The target is a DUF1330 domain-containing protein from unclassified Paracoccaceae.

Target sequence: MRGVLMKKAYGIVVYESILDEAKLEAYVELAPKAFDKYGAKFLTRGYPSVLKENARNERTVVVEFPSVEQAEAFYESDEYQLALEALGDGAVRSYKICEAF

Starting nanobody, numbered sequentially along the chain: QVQLVESGGGSVQAGGSLRLSCAASGSTSSVYVFGWFRQAPGKEREGVAALDTYKGKTYYANSVKGRFTVSLDNAKNTVYLQMNSLKPEDTALYYCAADRDLFFSLNDAQYFQYWGQGTQVTVSA

Predicted starting complex, target first:
């Protein structure tokens, strides 16, 4: 049997609340530089079309990366950390990296 | 599934005006931004103007500020781009775009989810 192919990974970002829209706007202007550098592909971004159970009507983002290593490197990159600094306390969100099947 | 159809393109002399229209159809209730982008031959697509459908805020590229106005007719789900004082440099294929996020950038066309097929604007000297 086989060599192991690198599995894709997903950055899954679920917003709970937006506390400072100007900070989130600044984040949005800065983050694309990091996404572009790390081969990121948005699978969804924005407000949900359907809400179930305890879901909040807040931004949900799913980004596909070539690997878990690239997804983590993106998060720790200087470019993304600069965007996170701009975001500051402007939002409450969770960020998870999940490996694809 | 959001469909965007542009119209109103054409040829005009420098200093003239044109109004572009973009009719949106399909599942438009969760579209939070409309944008106009343009692409001249041999150049990358660039953001021109955008309108936030939630707060009504408008955004413009520096090269068009004061000359172009974006607006929305909610009843018709139609976005307009009024282009005044046109210059030869405004010659391009103009695209309507839409997205389901309130937080976007005109500097990054790849994050707009829905696109029209474009309408040509030609400005002669």
């Amino acid at each position: 049997m086989r060599g192991v192919l690198m599995k894709k990974a997903y950055g899954i970002v679920v917003y709970e609340s937006i506390l400072d829209e100007a900070k989130l706007e600044a984040y949005v202007e800065l983050a694309p530089k990091a996404f572009d550098k790390y081969g990121a592909k948005f699978l969804t971004r924005g407000y949900p079309s359907v809400l179930k159970e305890n879901a909040r009507n807040e931004r949900t983002v799913v980004v596909e990366f070539p690997s878990v290593e690239q997804a983590e490197a993106f998060y720790e990159s200087d470019e993304y950390q600069l965007a996170l600094e701009a975001l500051g306390d402007g939002a409450v969100r969770s960020y998870k990296i999940c490996e694809a099947f | 599934q959001v469909q965007l159809v542009e119209s109103g393109g054409g040829s005009v002399q420098a200093g003239g005006s044109l109004r572009l229209s973009c009719a949106a159809s399909g599942s438009t209730s969760s579209v939070y931004v409309f944008g106009w982008f343009r692409q001249a031959p041999g150049k990358e697509r660039e953001g021109v103007a955008a309108l936030d459908t939630y707060k009504g805020k408008t955004y413009y590229a520096n090269s068009v500020k004061g000359r172009f106005t974006v607006s929305l007719d909610n009843a018709k789900n139609t976005v307009y781009l009024q282009m005044n004082s046109l210059k030869p440099e405004d010659t391009a294929l103009y695209y309507c775009a839409a997205d389901r996020d309130l937080f976007f950038s005109l500097n990054d066309a790849q994050y707009f989810q829905y696109w029209g097929q474009g309408t040509q604007v030609t400005v002669s000297a």

All structures and changes in binding described here are predictions, not measurements.

Mutant 1 makes the nanobody replacements Y59W, R100K, D101E and Y111L, and predicted binding is much weaker. It has no reliable modelled pose, so only the old contacts offer clues. Binder D101 forms salt bridges with target R45 and R59, while binder Y111 rests against target P32, F42 and R45. A longer acid or the loss of the ring could disturb this fit. The starting sequence remains the working design.

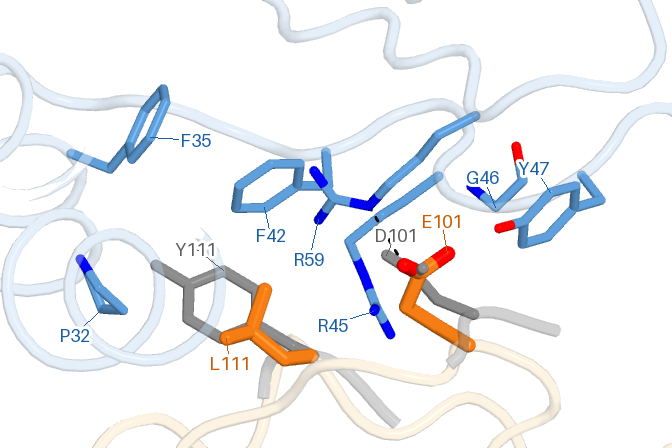
D101E and Y111L near target P32, F42, R45 and R59, with old side chains gray, new ones orange and target residues blue. Each close-up shows one of several predicted models, with close polar atoms joined by dashes; the text counts only contacts that most of the models share.

Mutant 2, R100L with D101E, also gives much weaker predicted binding and cannot be placed with confidence. Binder R100 bonds backbone to backbone with target Y47, which leucine could in principle do too. D101E is therefore a suspect, though it is not tested alone.

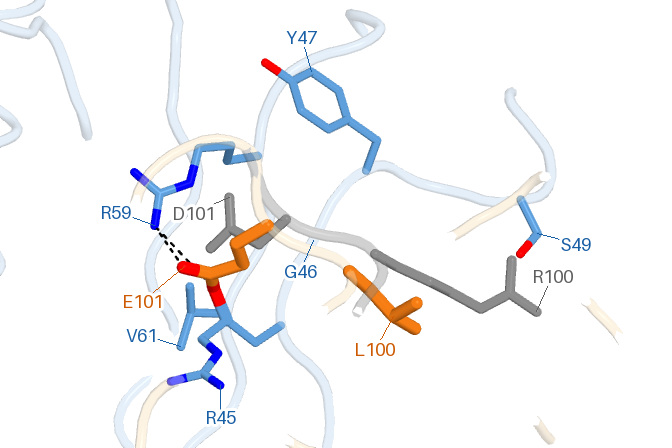
D101E and R100L beside target R45, Y47 and R59.

With F103Q and Y111L, predicted binding of mutant 3 falls sharply. In the working design, F103 sits among target I18, E21, L24, E25 and R59. The new pose is uncertain, but removing both aromatic rings probably sacrifices buried surface.

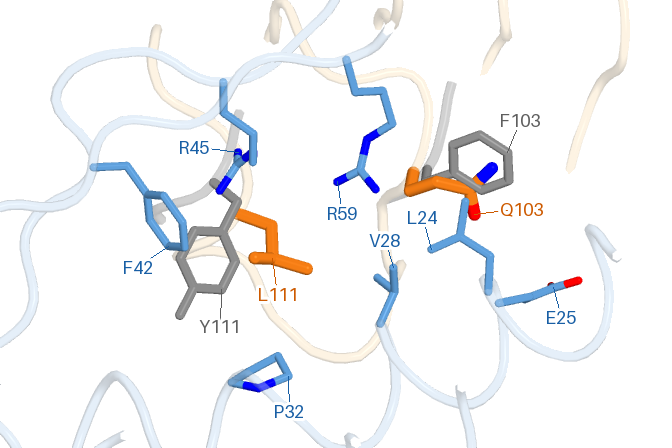
F103Q and Y111L with target L24, E25, P32 and F42.

Mutant 4 combines K55D, R100Q, F104V and D108Y, and is predicted to bind far more weakly. Binder K55 pairs with target E21, so aspartate could turn attraction into repulsion. Without a dependable pose, that effect cannot be separated from the other replacements.

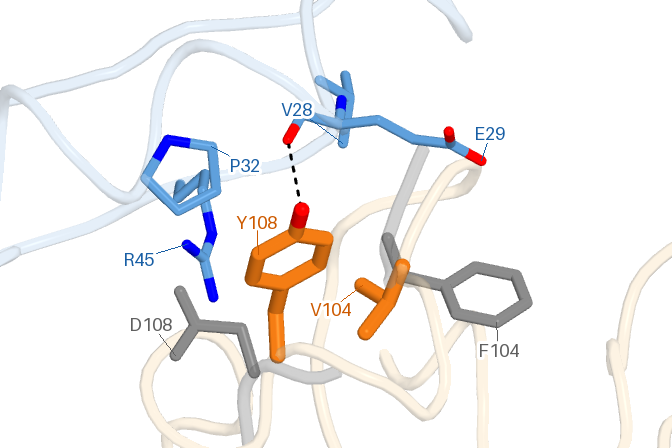
D108Y and F104V near target V28, E29, P32 and R45.

Y32R and F103Y leave mutant 5 with much weaker predicted binding. Beforehand, binder Y32 lies against target Y47, and binder F103 occupies the patch around target L24. No convincing complex emerges, and the old contacts do not explain the size of the loss.

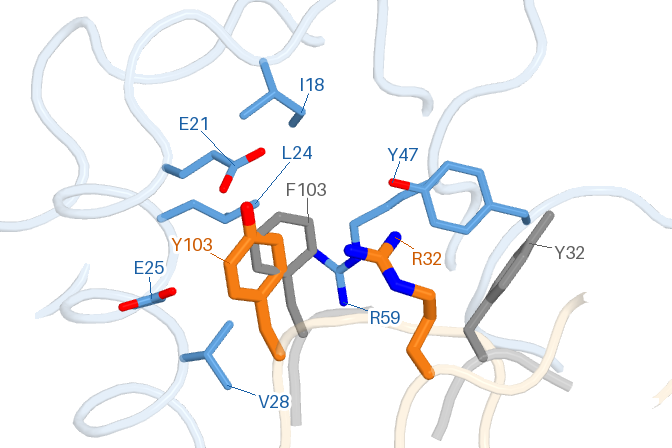
F103Y and Y32R with target I18, E21, L24 and Y47.

Mutant 6 carries S105L and Y111A, and predicted binding is again far weaker, with the pose unresolved. Leucine lacks the hydroxyl with which binder S105 can hydrogen-bond to target E29, and alanine can cover little of target P32, F42 and R45. Either loss may matter.

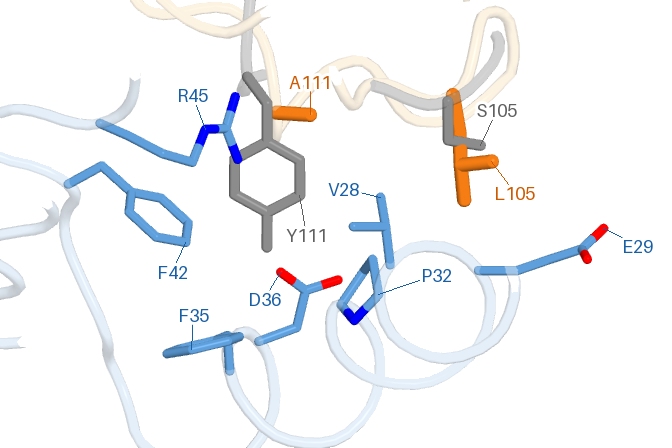
Y111A and S105L near target E29, P32, F42 and R45.

In mutant 7, Y32R, K57R, R100F and Q110G greatly weaken predicted binding. Glycine removes the side chain of binder Q110, a hydrogen-bond partner of target D36, while binder positions 32 and 100 both change beside target Y47. With no trustworthy pose, the cause stays open.

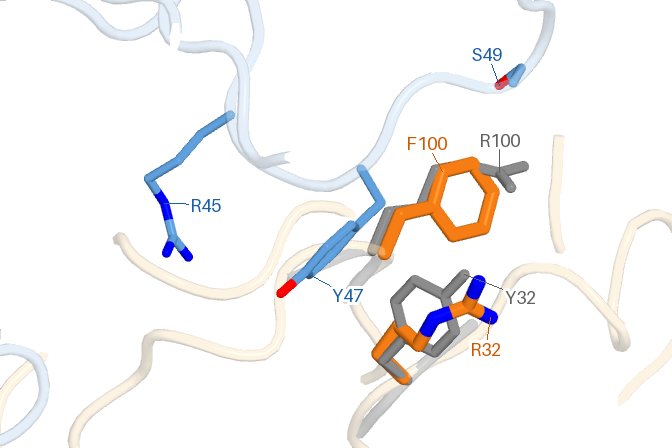
R100F and Y32R, overlaid on the earlier design's pose, near target R45, Y47 and S49.

Mutant 8, L102M with Y111V, leaves predicted binding about the same. Binder M102 meets target Y47 as leucine does. Binder V111 keeps target F42 and R45 but loses target P32 and the backbone hydrogen bond to R45. The ring thus appears dispensable in this setting, but neither replacement is kept.

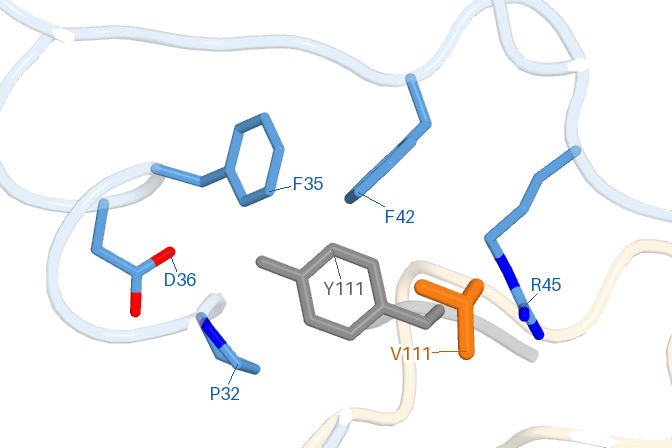
Y111V facing target P32, F42 and R45.

For mutant 9, D99E with F104I, predicted binding is much weaker and the placement unreliable. Binder D99 forms a salt bridge with target R45, while binder F104 only grazes target V28, E29 and R45. Charge is preserved, so altered length or shape may be responsible.

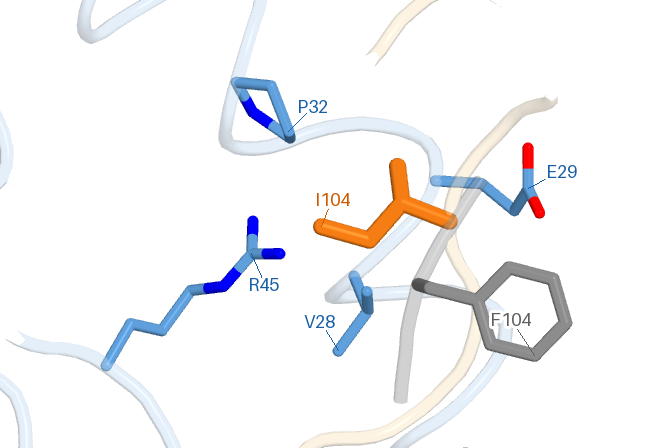
F104I near target V28, E29 and R45.

F104Y and D108Q make little difference to predicted binding in mutant 10. Binder Y104 stays peripheral. Binder Q108 still touches target P32 and removes a negative charge near target D36, but binder Y111 loses its backbone bond to target R45. These effects may cancel, and the working design stands.

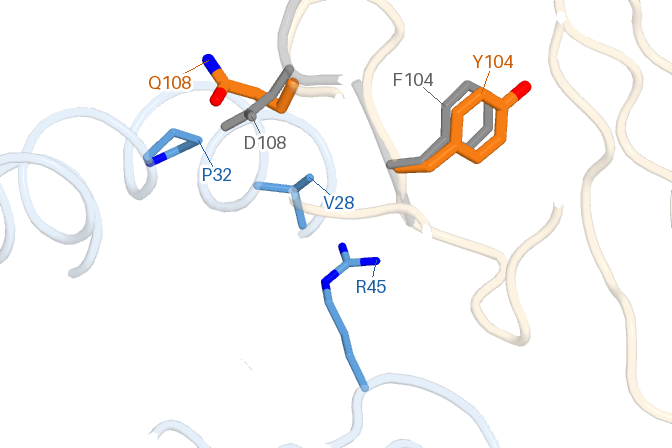
F104Y and D108Q with target V28, P32 and R45.

Mutant 11 introduces S30E and F103Y, and predicted binding is stronger. Binder E30 reaches and hydrogen-bonds to target S49, where serine has no steady contact. Binder Y103 retains the phenylalanine's contacts except target I18, and binder R100 gains hydrogen bonds to target T44 and the Y47 backbone. The added polar contacts plausibly help, and both replacements enter the working design.

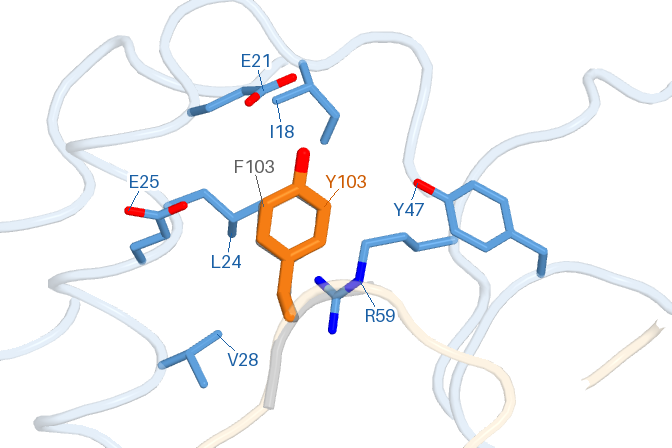
F103Y among target I18, E21, L24, E25 and R59.

With K55Y and Y103R, mutant 12 has far weaker predicted binding and no settled pose. Tyrosine cannot reproduce the salt bridge from binder K55 to target E21. Arginine at binder position 103 would take a ring away from target L24 and bring positive charge near target R59.

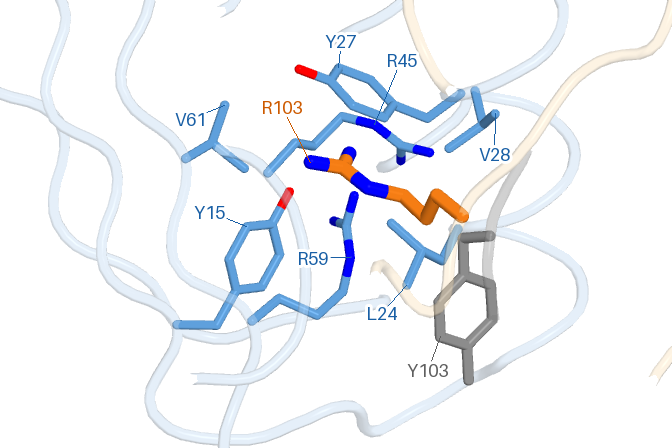
Y103R, overlaid on the earlier design's pose, near target L24, R45 and R59.

R100N and N107D weaken predicted binding in mutant 13. Binder N100 keeps the bonds to target Y47 but loses target T44. Binder D107 trades a hydrogen bond with target E29 for a like-charge encounter, and binder D108 again comes close to target D36. Acids seem poorly suited to this acidic stretch of helix.

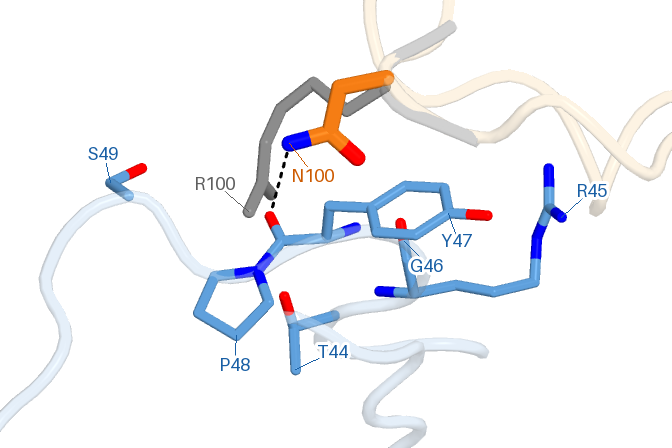
R100N beside target T44, Y47 and S49.

Mutant 14 pairs Y103F with N107H, and predicted binding is weaker. Binder H107 only brushes target E29, losing the asparagine's hydrogen bond. Binder F103 regains target I18, but the bonds that binder R100 acquires in mutant 11 disappear. This suggests that binder Y103 supports them indirectly.

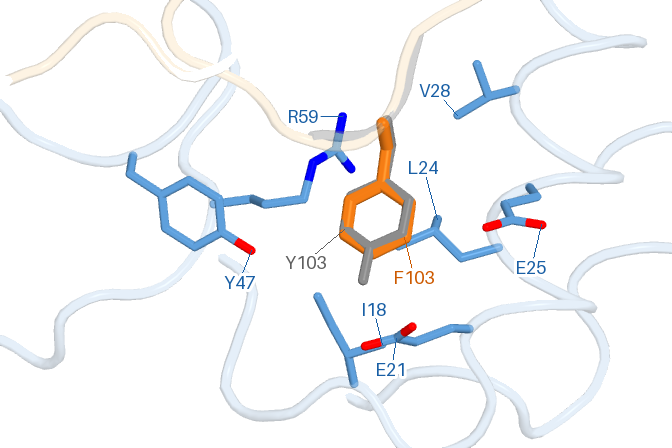
Y103F among target I18, L24, Y47 and R59.

Mutant 15 takes Y32R and D108Y, and predicted binding is much stronger. Binder R32 lies against target Y47 as tyrosine does. Binder Y108 keeps target P32 and adds packing and a hydrogen bond with target D36, a natural partner for a neutral donor. This may outweigh the lost bond from binder N107 to target E29 and the lost contact of binder Q110 with target F42.

Both replacements are carried forward. Each appears earlier in a mutant with much weaker predicted binding, and the working design now holds both replacements of mutant 5, so the surrounding sequence evidently matters.

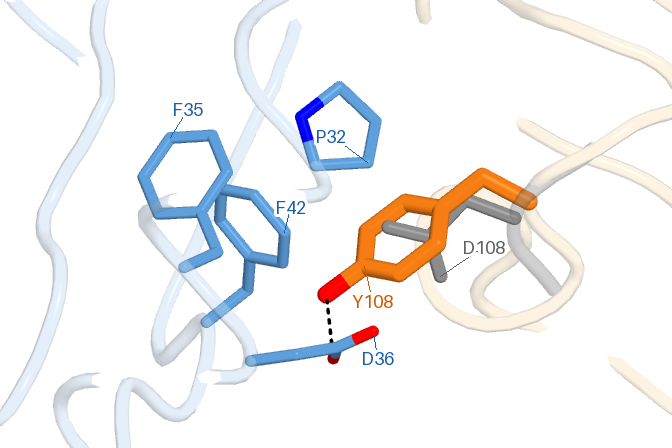
D108Y beside target P32, F35, D36 and F42.

In mutant 16, V33T and L102D strengthen predicted binding. Binder position 33 has no steady target contact before or after, and binder D102 touches target Y47 less than leucine does. The contacts do not explain the gain. Both replacements join the working design.

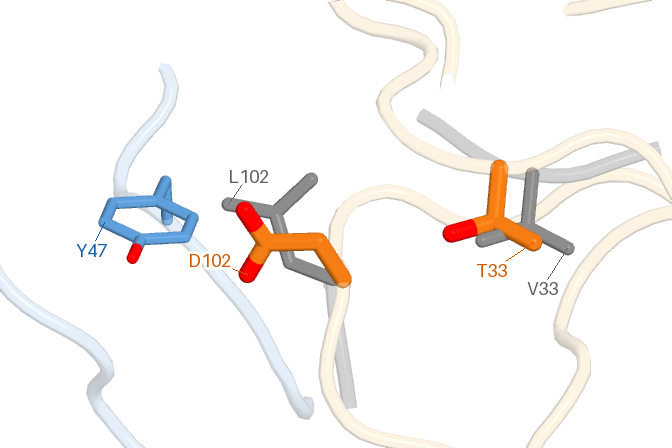
L102D and V33T with target Y47.

Mutant 17 brings together T28V, T53I, Y54R and D99M, giving stronger predicted binding. Binder R54 forms a salt bridge with target E21, where tyrosine has no lasting contact, while binder positions 28 and 53 stay off the interface. Binder K55 adds a bridge to target E25, and binder R100 switches a hydrogen bond from target T44 to S49.

Target R45 loses its bridge to binder position 99, its packing with binder D101 and its backbone bond with binder Y111. Better charge pairing along the acidic helix may more than compensate. All four replacements are kept.

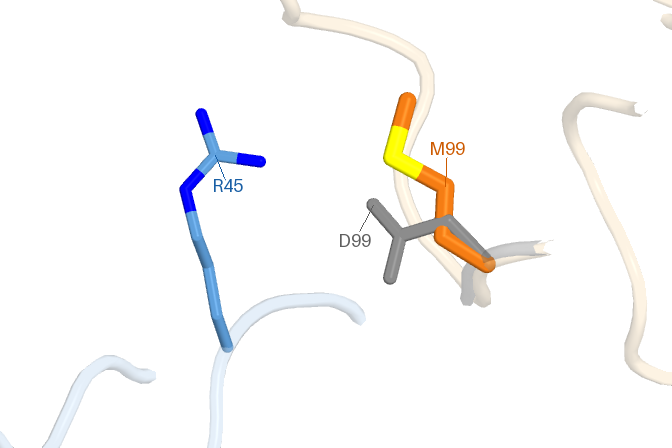
D99M next to target R45.

For mutant 18, with R54N, F104V, Y108W and Y111V, predicted binding is far weaker. Binder N54 loses the bridge to target E21, binder V111 gives up target V28 and P32, and binder S105 loses its bond to target E29. Binder V104 remains marginal. These losses apparently outweigh gains that include wider packing of binder W108 onto target F35, F42 and R45, and a bridge from binder K57 to target E25.

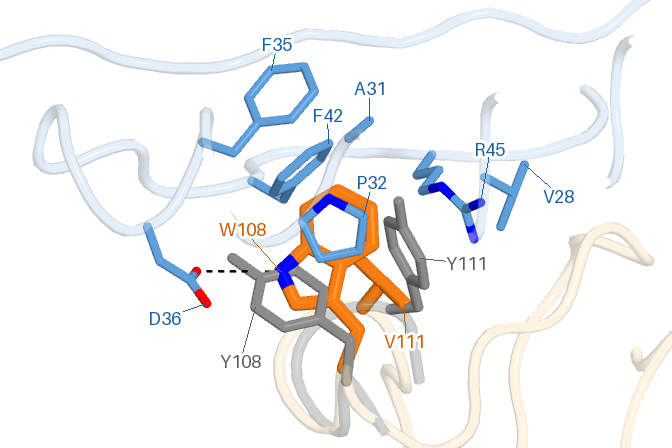
Y108W and Y111V near target V28, P32, F35, F42 and R45.

The best design is mutant 17, with a confidently modelled interface and much stronger predicted binding than the start. It carries T28V, S30E, Y32R, V33T, T53I, Y54R, D99M, L102D, F103Y and D108Y.

Final sequence: QVQLVESGGGSVQAGGSLRLSCAASGSVSEVRTFGWFRQAPGKEREGVAALDIRKGKTYYANSVKGRFTVSLDNAKNTVYLQMNSLKPEDTALYYCAAMRDDYFSLNYAQYFQYWGQGTQVTVSA

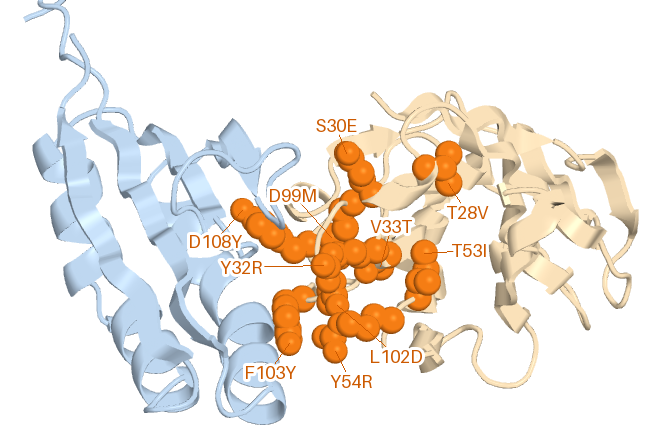
The whole final complex, with the target pale blue, the binder pale orange and side chains that differ from the start as orange spheres.

The predictions favor a binder that meets the target's acidic helical face with positive charges and neutral hydrogen-bond donors. Binder R54 and K55 serve the patch at target E21 and E25, binder S105 bonds to target E29, and binder Y108 covers target P32 while bonding to D36. At the center, they favor a short acid at binder position 101 for target R45 and R59, and an aromatic ring at binder position 103 against target L24, preferably tyrosine in this background. Binder R100 holds the target loop at Y47 and S49, with binder R32 alongside. Binder position 111 supplies nonpolar contact with target F42 and R45, where tyrosine reaches further than valine, although valine is tolerated in one setting.

The predictions disfavor acids facing target E21, E29 or D36, lengthening binder D101, removing the ring at binder position 103, and giving up the positive charges at binder positions 54 and 55. Every mutant changes several residues, so each of these preferences is an inference that may depend on its neighbors.